Nanobody mutants against a cytochrome c domain-containing protein

The target was a cytochrome c domain-containing protein, with this sequence: MRVRPPSRPAGRLAAAGLLLALWPALAQAGDPQAGKRKAGQCQTCHGMDGVAKIPQAPNLAGQQELYLKKALTDYKTGARRNEMMSLVAPALSEQDIDDLAAYYSAIPVEVKAPP

The starting nanobody, numbered sequentially rather than by an antibody scheme, was: QVQLVESGGGLVQPGGSLRLSCAASGRLLDVLIMNWVRQPPGKGLEWVSGIFLTFNIKTYADSVEGRFTIIRDNDKKMVYLQMTSLKTEDTAVYYCARTDLRNPEFKYEGQGTQVTVSS

Here is the predicted structure of the unmutated complex.
């Protein structure tokens, strides 16, 4: 009477799939096309072309993207106040701010020095 | 909640005048900016005019400035678009549309009112 040794199963490690998904957390950049679609509320005062329609509003066309992000964020948080923009900005998400800044900063501007 | 209904469209000759009405079935102060937009035949929506209601600030597309006037009447809960010196290129379906604090994209809810400018 002989006791059979237990056969070792051919071990296949099934854990390899969990280690292949090392995607870095992506900071979402602004999307100019999404910004264009979101500019509907902005255009009444700033224009779709970023040329202001009222004297109280600045032109936005070609302003630095980082500056536009900071200005909108500051209006959203209350760090910067204006009677009109302080009504608009609090409803904007961080993604809305990124998209709008990407749109308006990408509008081409030609500069002509005074004579 | 504000519901918007357009009326007052019609057939006019070039150089004519027409007054569009936008009836609001709620408090206009719940709406930040009221707009007139239009859709010409076979084209997308085109912004025409807007009013920042809190400050009564009125703006116009370049193509209509000097010819169109946006007017509000809070007591009647109405916004109007007074159109003068009409041109064939003003032919479109006109909508009153709002932007609100939660959604920056245009929202229009009515069926619009047809304006036809032809000889």
């Amino acid at each position: 009477m002989r006791v059979r040794p237990p056969s070792r199963p051919a071990g296949r490690l099934a854990a390899a799939g969990l280690l292949l998904a090392l995607w870095p957390a992506l900071a979402q950049a602004g999307d100019p096309q999404a910004g264009k679609r979101k500019a509907g509320q902005c255009q009444t005062c700033h224009g779709m072309d970023g040329v202001a329609k009222i004297p109280q509003a600045p032109n936005l066309a070609g302003q630095q993207e980082l500056y536009l992000k900071k200005a909108l964020t500051d209006y959203k948080t209350g760090a910067r106040r204006n009677e009109m923009m302080s009504l608009v900005a609090p409803a904007l998400s961080e993604q809305d701010i990124d998209d709008l800044a990407a749109y308006y900063s990408a509008i081409p501007v030609e500069v002509k020095a005074p004579p | 909640q504000v519901q918007l209904v357009e009326s007052g469209g019609g057939l006019v000759q070039p150089g004519g005048s027409l007054r569009l009405s936008c009836a609001a079935s709620g408090r206009l102060l719940d709406v930040l900016i009221m707009n007139w937009v239009r859709q010409p035949p076979g084209k997308g929506l085109e912004w025409v005019s807007g009013i920042f209601l809190t400050f009564n600030i009125k703006t116009y597309a370049d193509s209509v400035e000097g010819r169109f006037t946006i007017i509000r009447d809070n007591d009647k809960k109405m916004v109007y678009l007074q159109m003068t010196s009409l041109k064939t290129e003003d032919t479109a379906v006109y909508y009153c549309a709002r932007t609100d604090l939660r959604n920056p994209e245009f929202k229009y809810e009515g069926q619009g009112t047809q304006v036809t400018v032809s000889s």

All complexes described here were modelled, and all binding outcomes were predicted from them rather than measured.

Arginine in place of the nanobody's Gly50 made the modelled interaction much weaker than in the starting design. Gly50 had only grazed target Thr44, and with arginine there the nanobody could not be placed reliably on the target. Glycine has no side chain, so the likely explanation was too little room for a long, charged one.

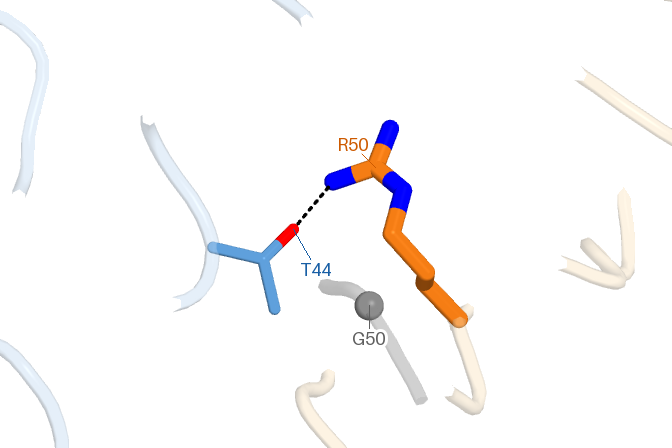
Arginine in place of Gly50 near target Thr44, with the old residue in gray, the new one in orange and target residues in blue. The close-ups each come from a single predicted structure, whose polar contacts are dashed; the discussion ignores those that don't recur across predictions.

Threonine in place of the nanobody's Pro104 left the calculated result about the same, and the change was not kept. Threonine rested against target Lys38 just as proline had, which suggested that this contact did not require the proline ring.

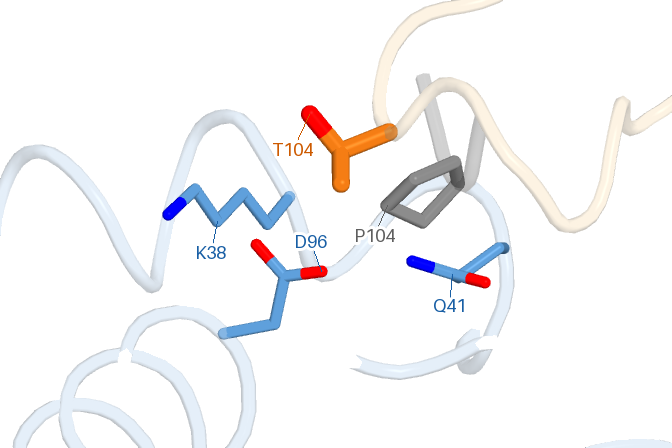
Threonine in place of Pro104, with target Lys38, Gln41 and Asp96.

A mutant with tyrosine in place of Ile33 was disfavored by the calculation relative to the starting design. Tyrosine still lay against target Thr44, but the nanobody's Leu32, Trp47 and Phe52 lost their contacts with target Val88, Lys53 and Leu87, respectively. The larger ring may have propped the surfaces apart, keeping its own contact at the expense of others.

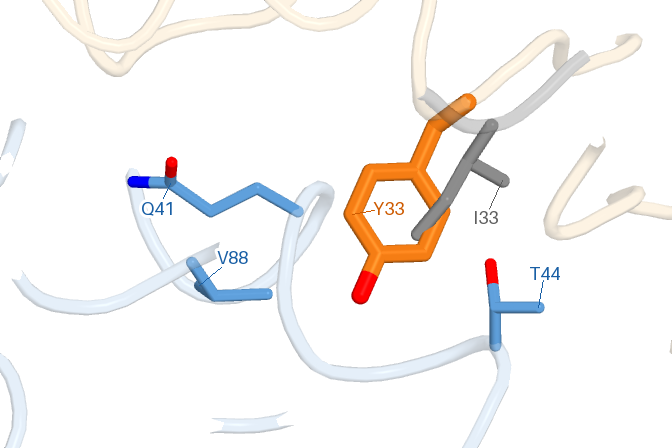
Tyrosine in place of Ile33, with target Gln41, Thr44 and Val88.

With glycine in place of Phe55 in the starting nanobody, the modelled interaction became much weaker. The phenyl ring had covered target Glu83, Met84 and Leu87, and without it no dependable binding arrangement emerged. Methionine and leucine offer a greasy surface that suits an aromatic ring. Losing that cover probably mattered, although glycine may also have loosened the loop.

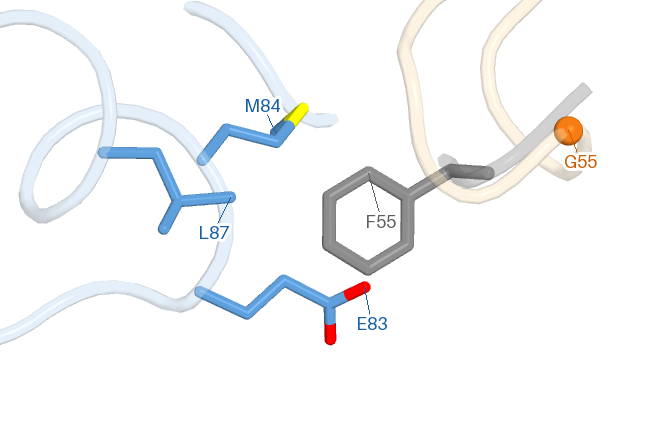
Glycine in place of Phe55, with target Glu83, Met84 and Leu87.

Phenylalanine in place of the starting nanobody's Gly50 was strongly disfavored by the calculation. Where glycine had sat just within reach of target Thr44, the mutant gave no convincing complex. A charged side chain and a nonpolar one had now behaved alike here, pointing to bulk as the shared problem.

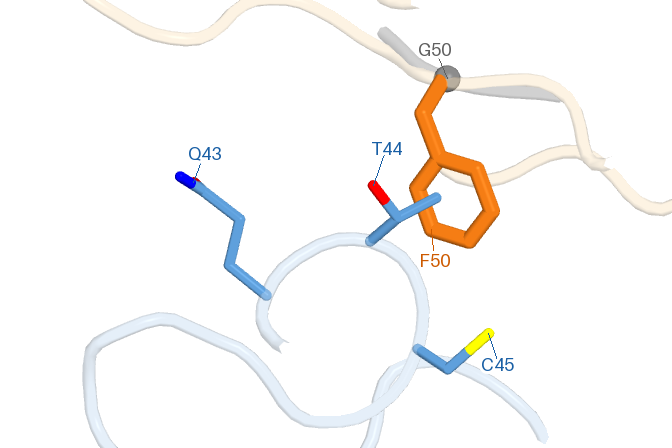
Phenylalanine in place of Gly50, overlaid on the earlier design's pose, with target Gln43, Thr44 and Cys45.

Serine in place of the nanobody's Thr59 made little difference to the modelled interaction and was not carried forward. Serine, which also has a hydroxyl, preserved the hydrogen bond to the backbone of target Thr44 and the packing against Thr44 and Lys53. Elsewhere, nanobody Pro104 gained contact with target Gln41, while the backbone of nanobody Tyr60 lost its hydrogen bond to target Lys53. Threonine's methyl group appeared dispensable.

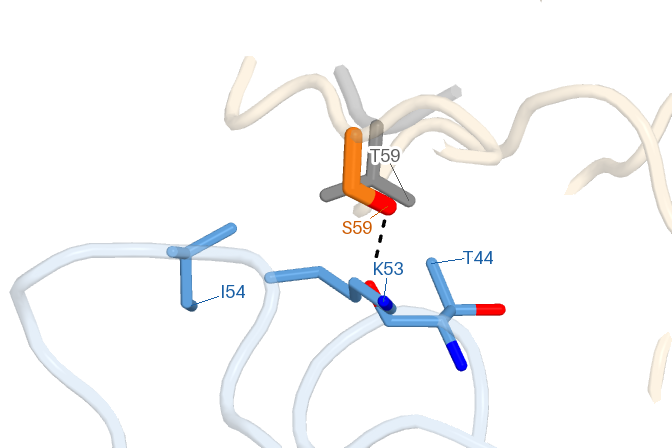
Serine in place of Thr59, with target Thr44, Lys53 and Ile54.

Tyrosine in place of the nanobody's Glu105 was neither favored nor disfavored by the calculation, so the starting design remained the best so far. Glutamate had only brushed target Arg37 and Lys38, whereas tyrosine settled against Arg37. The new packing may simply have offset the loss of a negative charge near those basic residues.

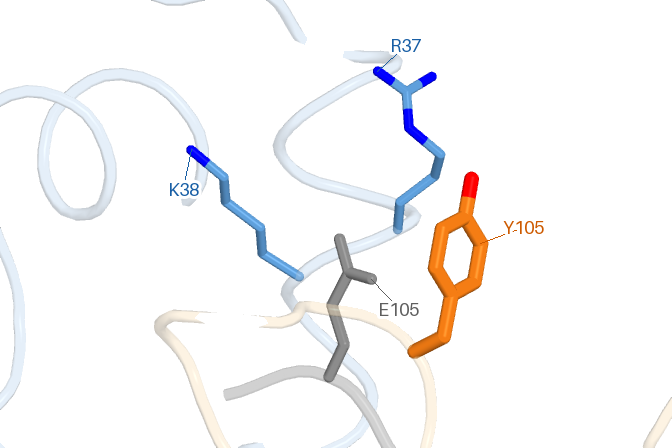
Tyrosine in place of Glu105, with target Arg37 and Lys38.

With tyrosine in place of the nanobody's Pro104, the modelled interaction was essentially unchanged, and the mutant was set aside. Tyrosine kept the contact with target Lys38 and reached target Asp96, packing against it and forming a hydrogen bond. However, nanobody Leu32 came away from target Val88, which may have cancelled the local gain.

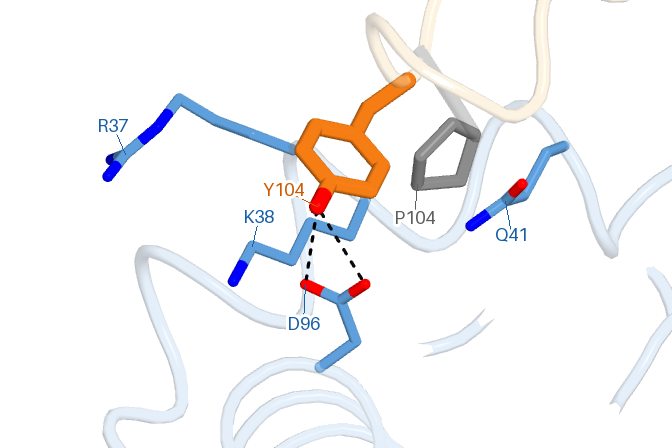
Tyrosine in place of Pro104, with target Arg37, Lys38, Gln41 and Asp96.

Glutamate in place of the nanobody's Leu101 made the modelled interaction much stronger, and this mutant became the best design so far. Leucine had leaned on target Ala91, which glutamate hardly reached. The gains lay elsewhere: nanobody Asn35 formed a hydrogen bond to the backbone of target Gly40, and nanobody Pro104 came to rest against target Leu92 and Asp96. Glutamate tends to face water, so it may have let the loop settle differently and seat Pro104 more fully.

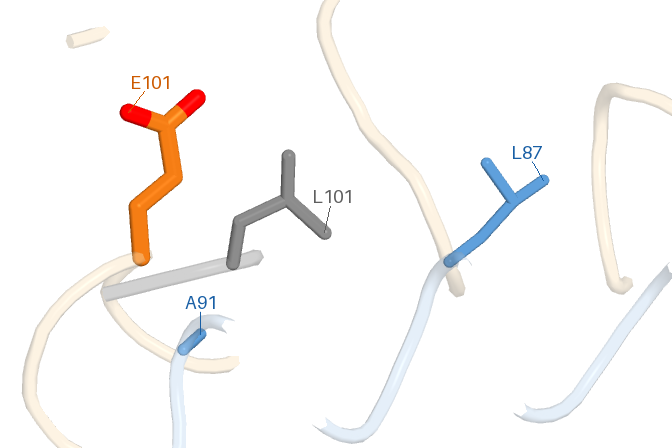
Glutamate in place of Leu101, with target Leu87 and Ala91.

With Glu101 carried forward, arginine in place of the nanobody's Phe106 was strongly disfavored by the calculation. Phenylalanine had lain against target Gly40, whereas arginine found no lasting partner. Nanobody Pro104 also lost target Leu92, and nanobody Glu105 lost target Lys38. A glycine in a helix leaves a shallow surface suited to a flat ring. Arginine probably fitted it poorly and may also have been repelled by target Arg37 and Lys38.

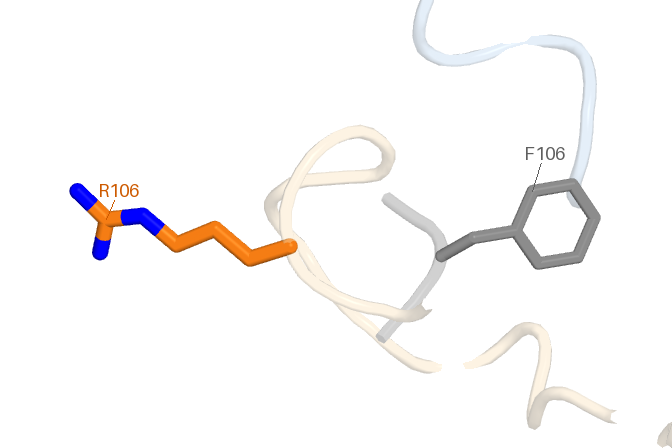
Arginine in place of Phe106, with the earlier nanobody overlaid on the mutant's pose.

Alanine in place of Phe106 gave a weaker modelled interaction than the Glu101 design. The short side chain made no stable contact with the target. The hydrogen bond from nanobody Asn35 to target Gly40 disappeared, as did the packing of nanobody Pro104 against target Leu92 and Asp96. Because alanine adds no charge, the ring itself seemed to help hold this region in place.

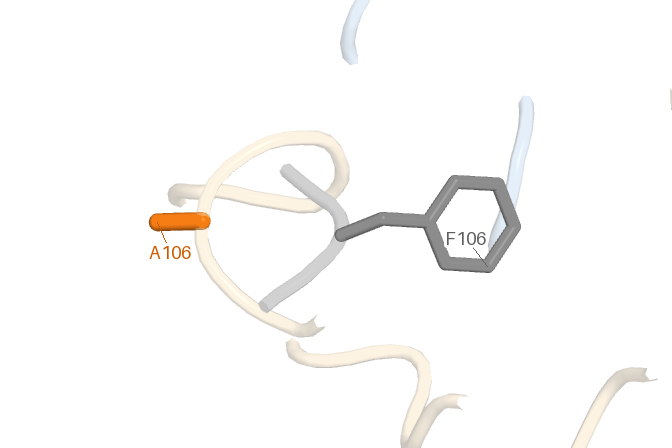
Alanine in place of Phe106, with the earlier nanobody overlaid on the mutant's pose.

Aspartate in place of the nanobody's Pro104 left the modelled interaction much weaker than in the best design so far. Proline had nestled among target Lys38, Leu92 and Asp96, but aspartate only skimmed target Arg37. The nanobody also lost the hydrogen bond from Asn35 to target Gly40 and the packing of its Thr54 and Glu105 against target Leu87 and Arg37, respectively. A short acidic side chain was probably ill suited to a site bordered by a leucine and another aspartate.

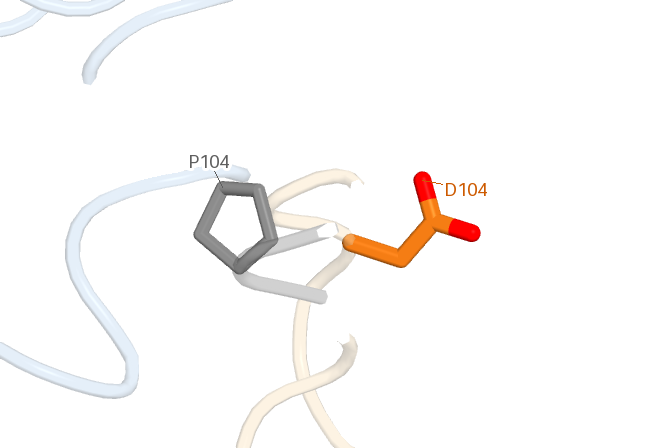
Aspartate in place of Pro104, with the earlier nanobody overlaid on the mutant's pose.

A mutant with tryptophan in place of Ile57 was heavily disfavored by the calculation against the Glu101 design. Isoleucine had made a nonpolar contact with target Ile54, and with tryptophan the nanobody's position on the target became uncertain. Both side chains are hydrophobic, so the size and shape of the indole ring were the likelier cause.

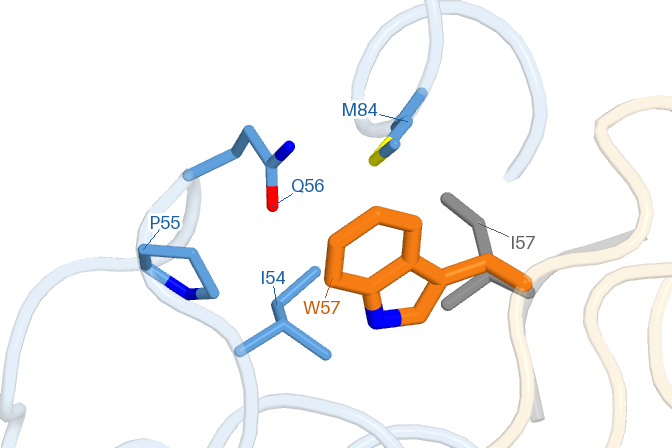
Tryptophan in place of Ile57, with target Ile54, Pro55, Gln56 and Met84.

Glutamate in place of Pro104 weakened the modelled interaction of the Glu101 design. Of proline's target partners, glutamate retained Lys38 but not Leu92 or Asp96. Nanobody Asn103 gained a hydrogen bond to target Asp96, but nanobody Asn35 lost its bond to target Gly40, and nanobody Glu105 lost its packing and salt bridge with target Arg37. The penalty was smaller than with aspartate, perhaps because the longer side chain could still lie along target Lys38.

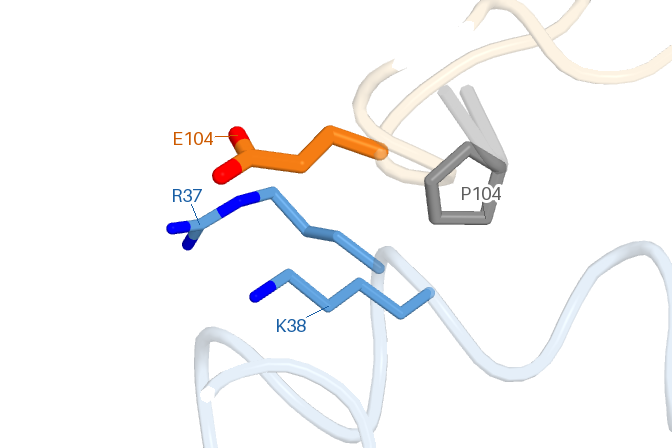
Glutamate in place of Pro104, with target Arg37 and Lys38 and the earlier nanobody overlaid on the mutant's pose.

Leucine in place of the nanobody's Phe55 was disfavored by the calculation relative to the best design so far. Leucine still met target Glu83 and Met84 but no longer reached Leu87, which also lost contact with nanobody Thr54. The hydrogen bond from nanobody Asn35 to target Gly40 and the salt bridge from nanobody Glu105 to target Arg37 went too. Together with the glycine mutant, this suggested that the patch called for the full reach of the ring.

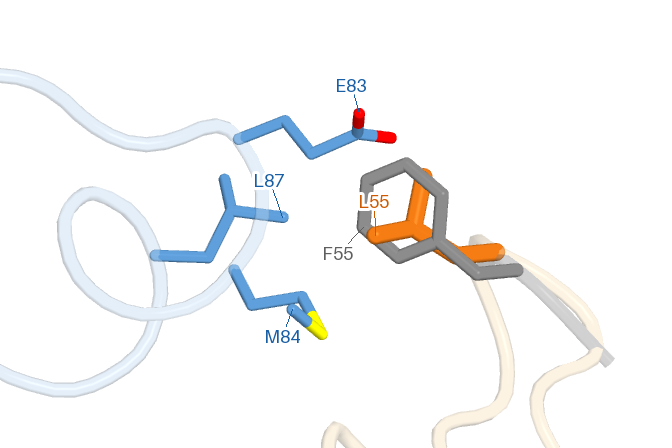
Leucine in place of Phe55, with target Glu83, Met84 and Leu87.

With phenylalanine in place of Leu32 in the Glu101 design, the modelled interaction got much weaker. Leucine had fitted against target Leu87 and Val88, whereas phenylalanine made only glancing contact with Leu87. Nanobody Asn35 also lost its hydrogen bond to target Gly40. The rigid ring apparently could not follow this helical surface as the branched leucine had.

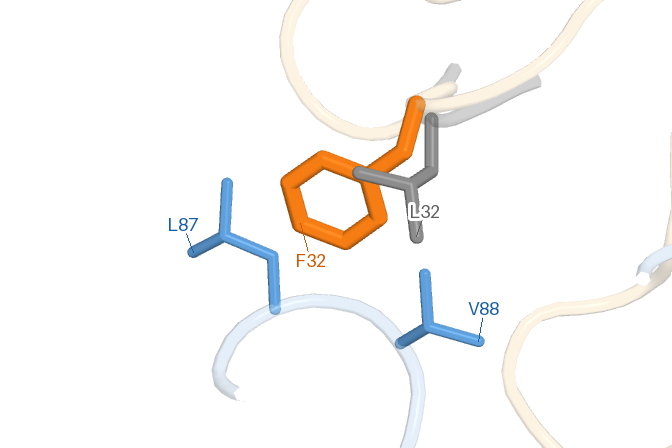
Phenylalanine in place of Leu32, with target Leu87 and Val88.

Tyrosine in place of the nanobody's Asn35 was strongly disfavored by the calculation, leaving the Glu101 design as the best so far. Asparagine had formed hydrogen bonds to target Thr44 and the backbone of target Gly40. Tyrosine made neither and scarcely met Gly40, while nanobody Ile33 lost its contact with target Thr44. Either the missing bonds or crowding by the ring could have accounted for this result taken alone.

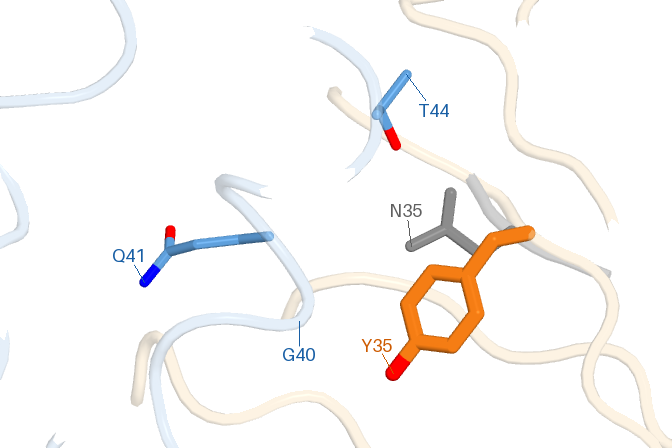
Tyrosine in place of Asn35, with target Gly40, Gln41 and Thr44.

Glutamine in place of the nanobody's Phe106 produced a weaker modelled interaction than the best design so far. Glutamine stayed against target Gly40 and even added a hydrogen bond to its backbone, so the contacts did not explain the result. In keeping with the arginine and alanine mutants, a broad nonpolar face may have been what mattered here.

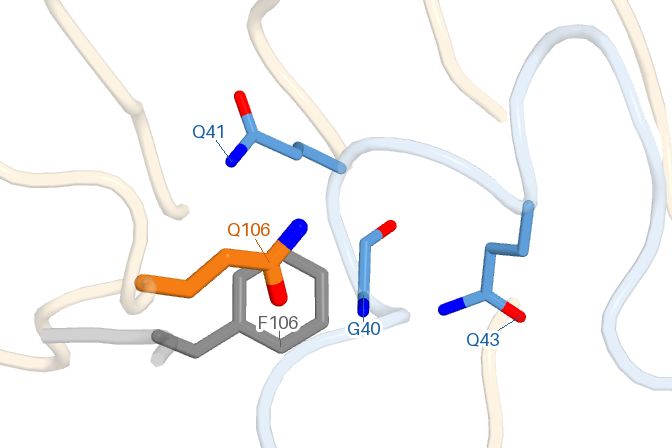
Glutamine in place of Phe106, with target Gly40, Gln41 and Gln43.

Serine in place of Asn35 made the modelled interaction stronger than in the Glu101 design, and the change was kept. Serine gave up asparagine's hydrogen bonds to target Gly40 and Thr44 and touched those residues only lightly, so the contacts offered no explanation for the gain. A smaller residue may have eased a tight spot, which would also suggest that tyrosine had suffered more from its bulk than from the lost bonds.

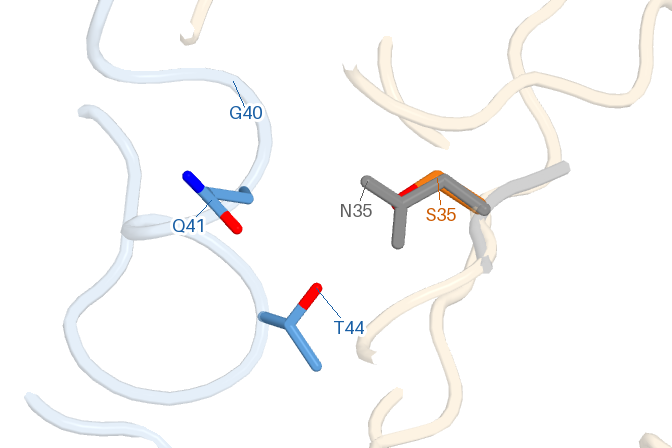
Serine in place of Asn35, with target Gly40, Gln41 and Thr44.

The best design overall combined glutamate in place of Leu101 with serine in place of Asn35. The calculation favored it strongly over the starting design, although confidence in its predicted interface was moderate. Its sequence was: QVQLVESGGGLVQPGGSLRLSCAASGRLLDVLIMSWVRQPPGKGLEWVSGIFLTFNIKTYADSVEGRFTIIRDNDKKMVYLQMTSLKTEDTAVYYCARTDERNPEFKYEGQGTQVTVSS

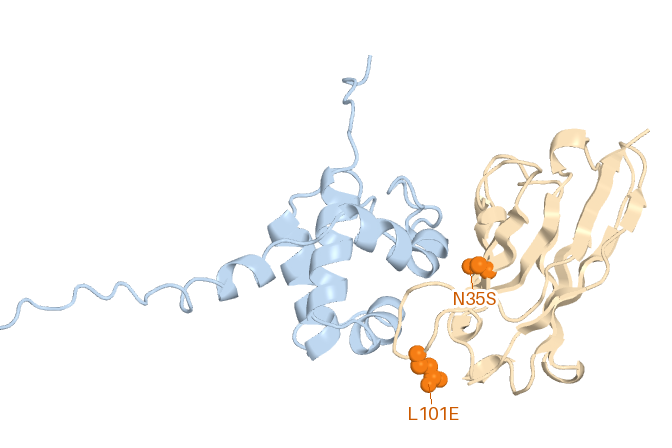
The whole final complex, with the target in pale blue, the nanobody in pale orange and its Ser35 and Glu101 side chains as orange spheres.

Against this target, the predictions favored closely fitted nonpolar side chains. The nanobody's Leu32, Phe52 and Phe55 covered the target patch of Met84, Leu87 and Val88, while its Ile57 met target Ile54 and Met84, and its Ile33 met target Gln41 and Thr44. Among the residues tried, branched aliphatic ones were preferred at nanobody positions 32, 33 and 57, and phenylalanine at 55 and at 106, over target Gly40. Threonine or serine at 59 supplied a hydrogen bond to the backbone of target Thr44. With glutamate at nanobody position 101, proline suited 104, against target Lys38, Leu92 and Asp96, and the neighboring Glu105 paired with target Arg37. The nanobody's Trp47, Phe52, Tyr60 and Thr99 made contacts but were never varied.

The predictions also favored small residues facing target Thr44, namely serine at nanobody position 35 and glycine at 50. They disfavored added bulk at nanobody positions 32, 33, 35, 50 and 57, loss of the ring at 55 or 106, and an acidic side chain at 104. Overall, fit appeared to count for more than an extra hydrogen bond.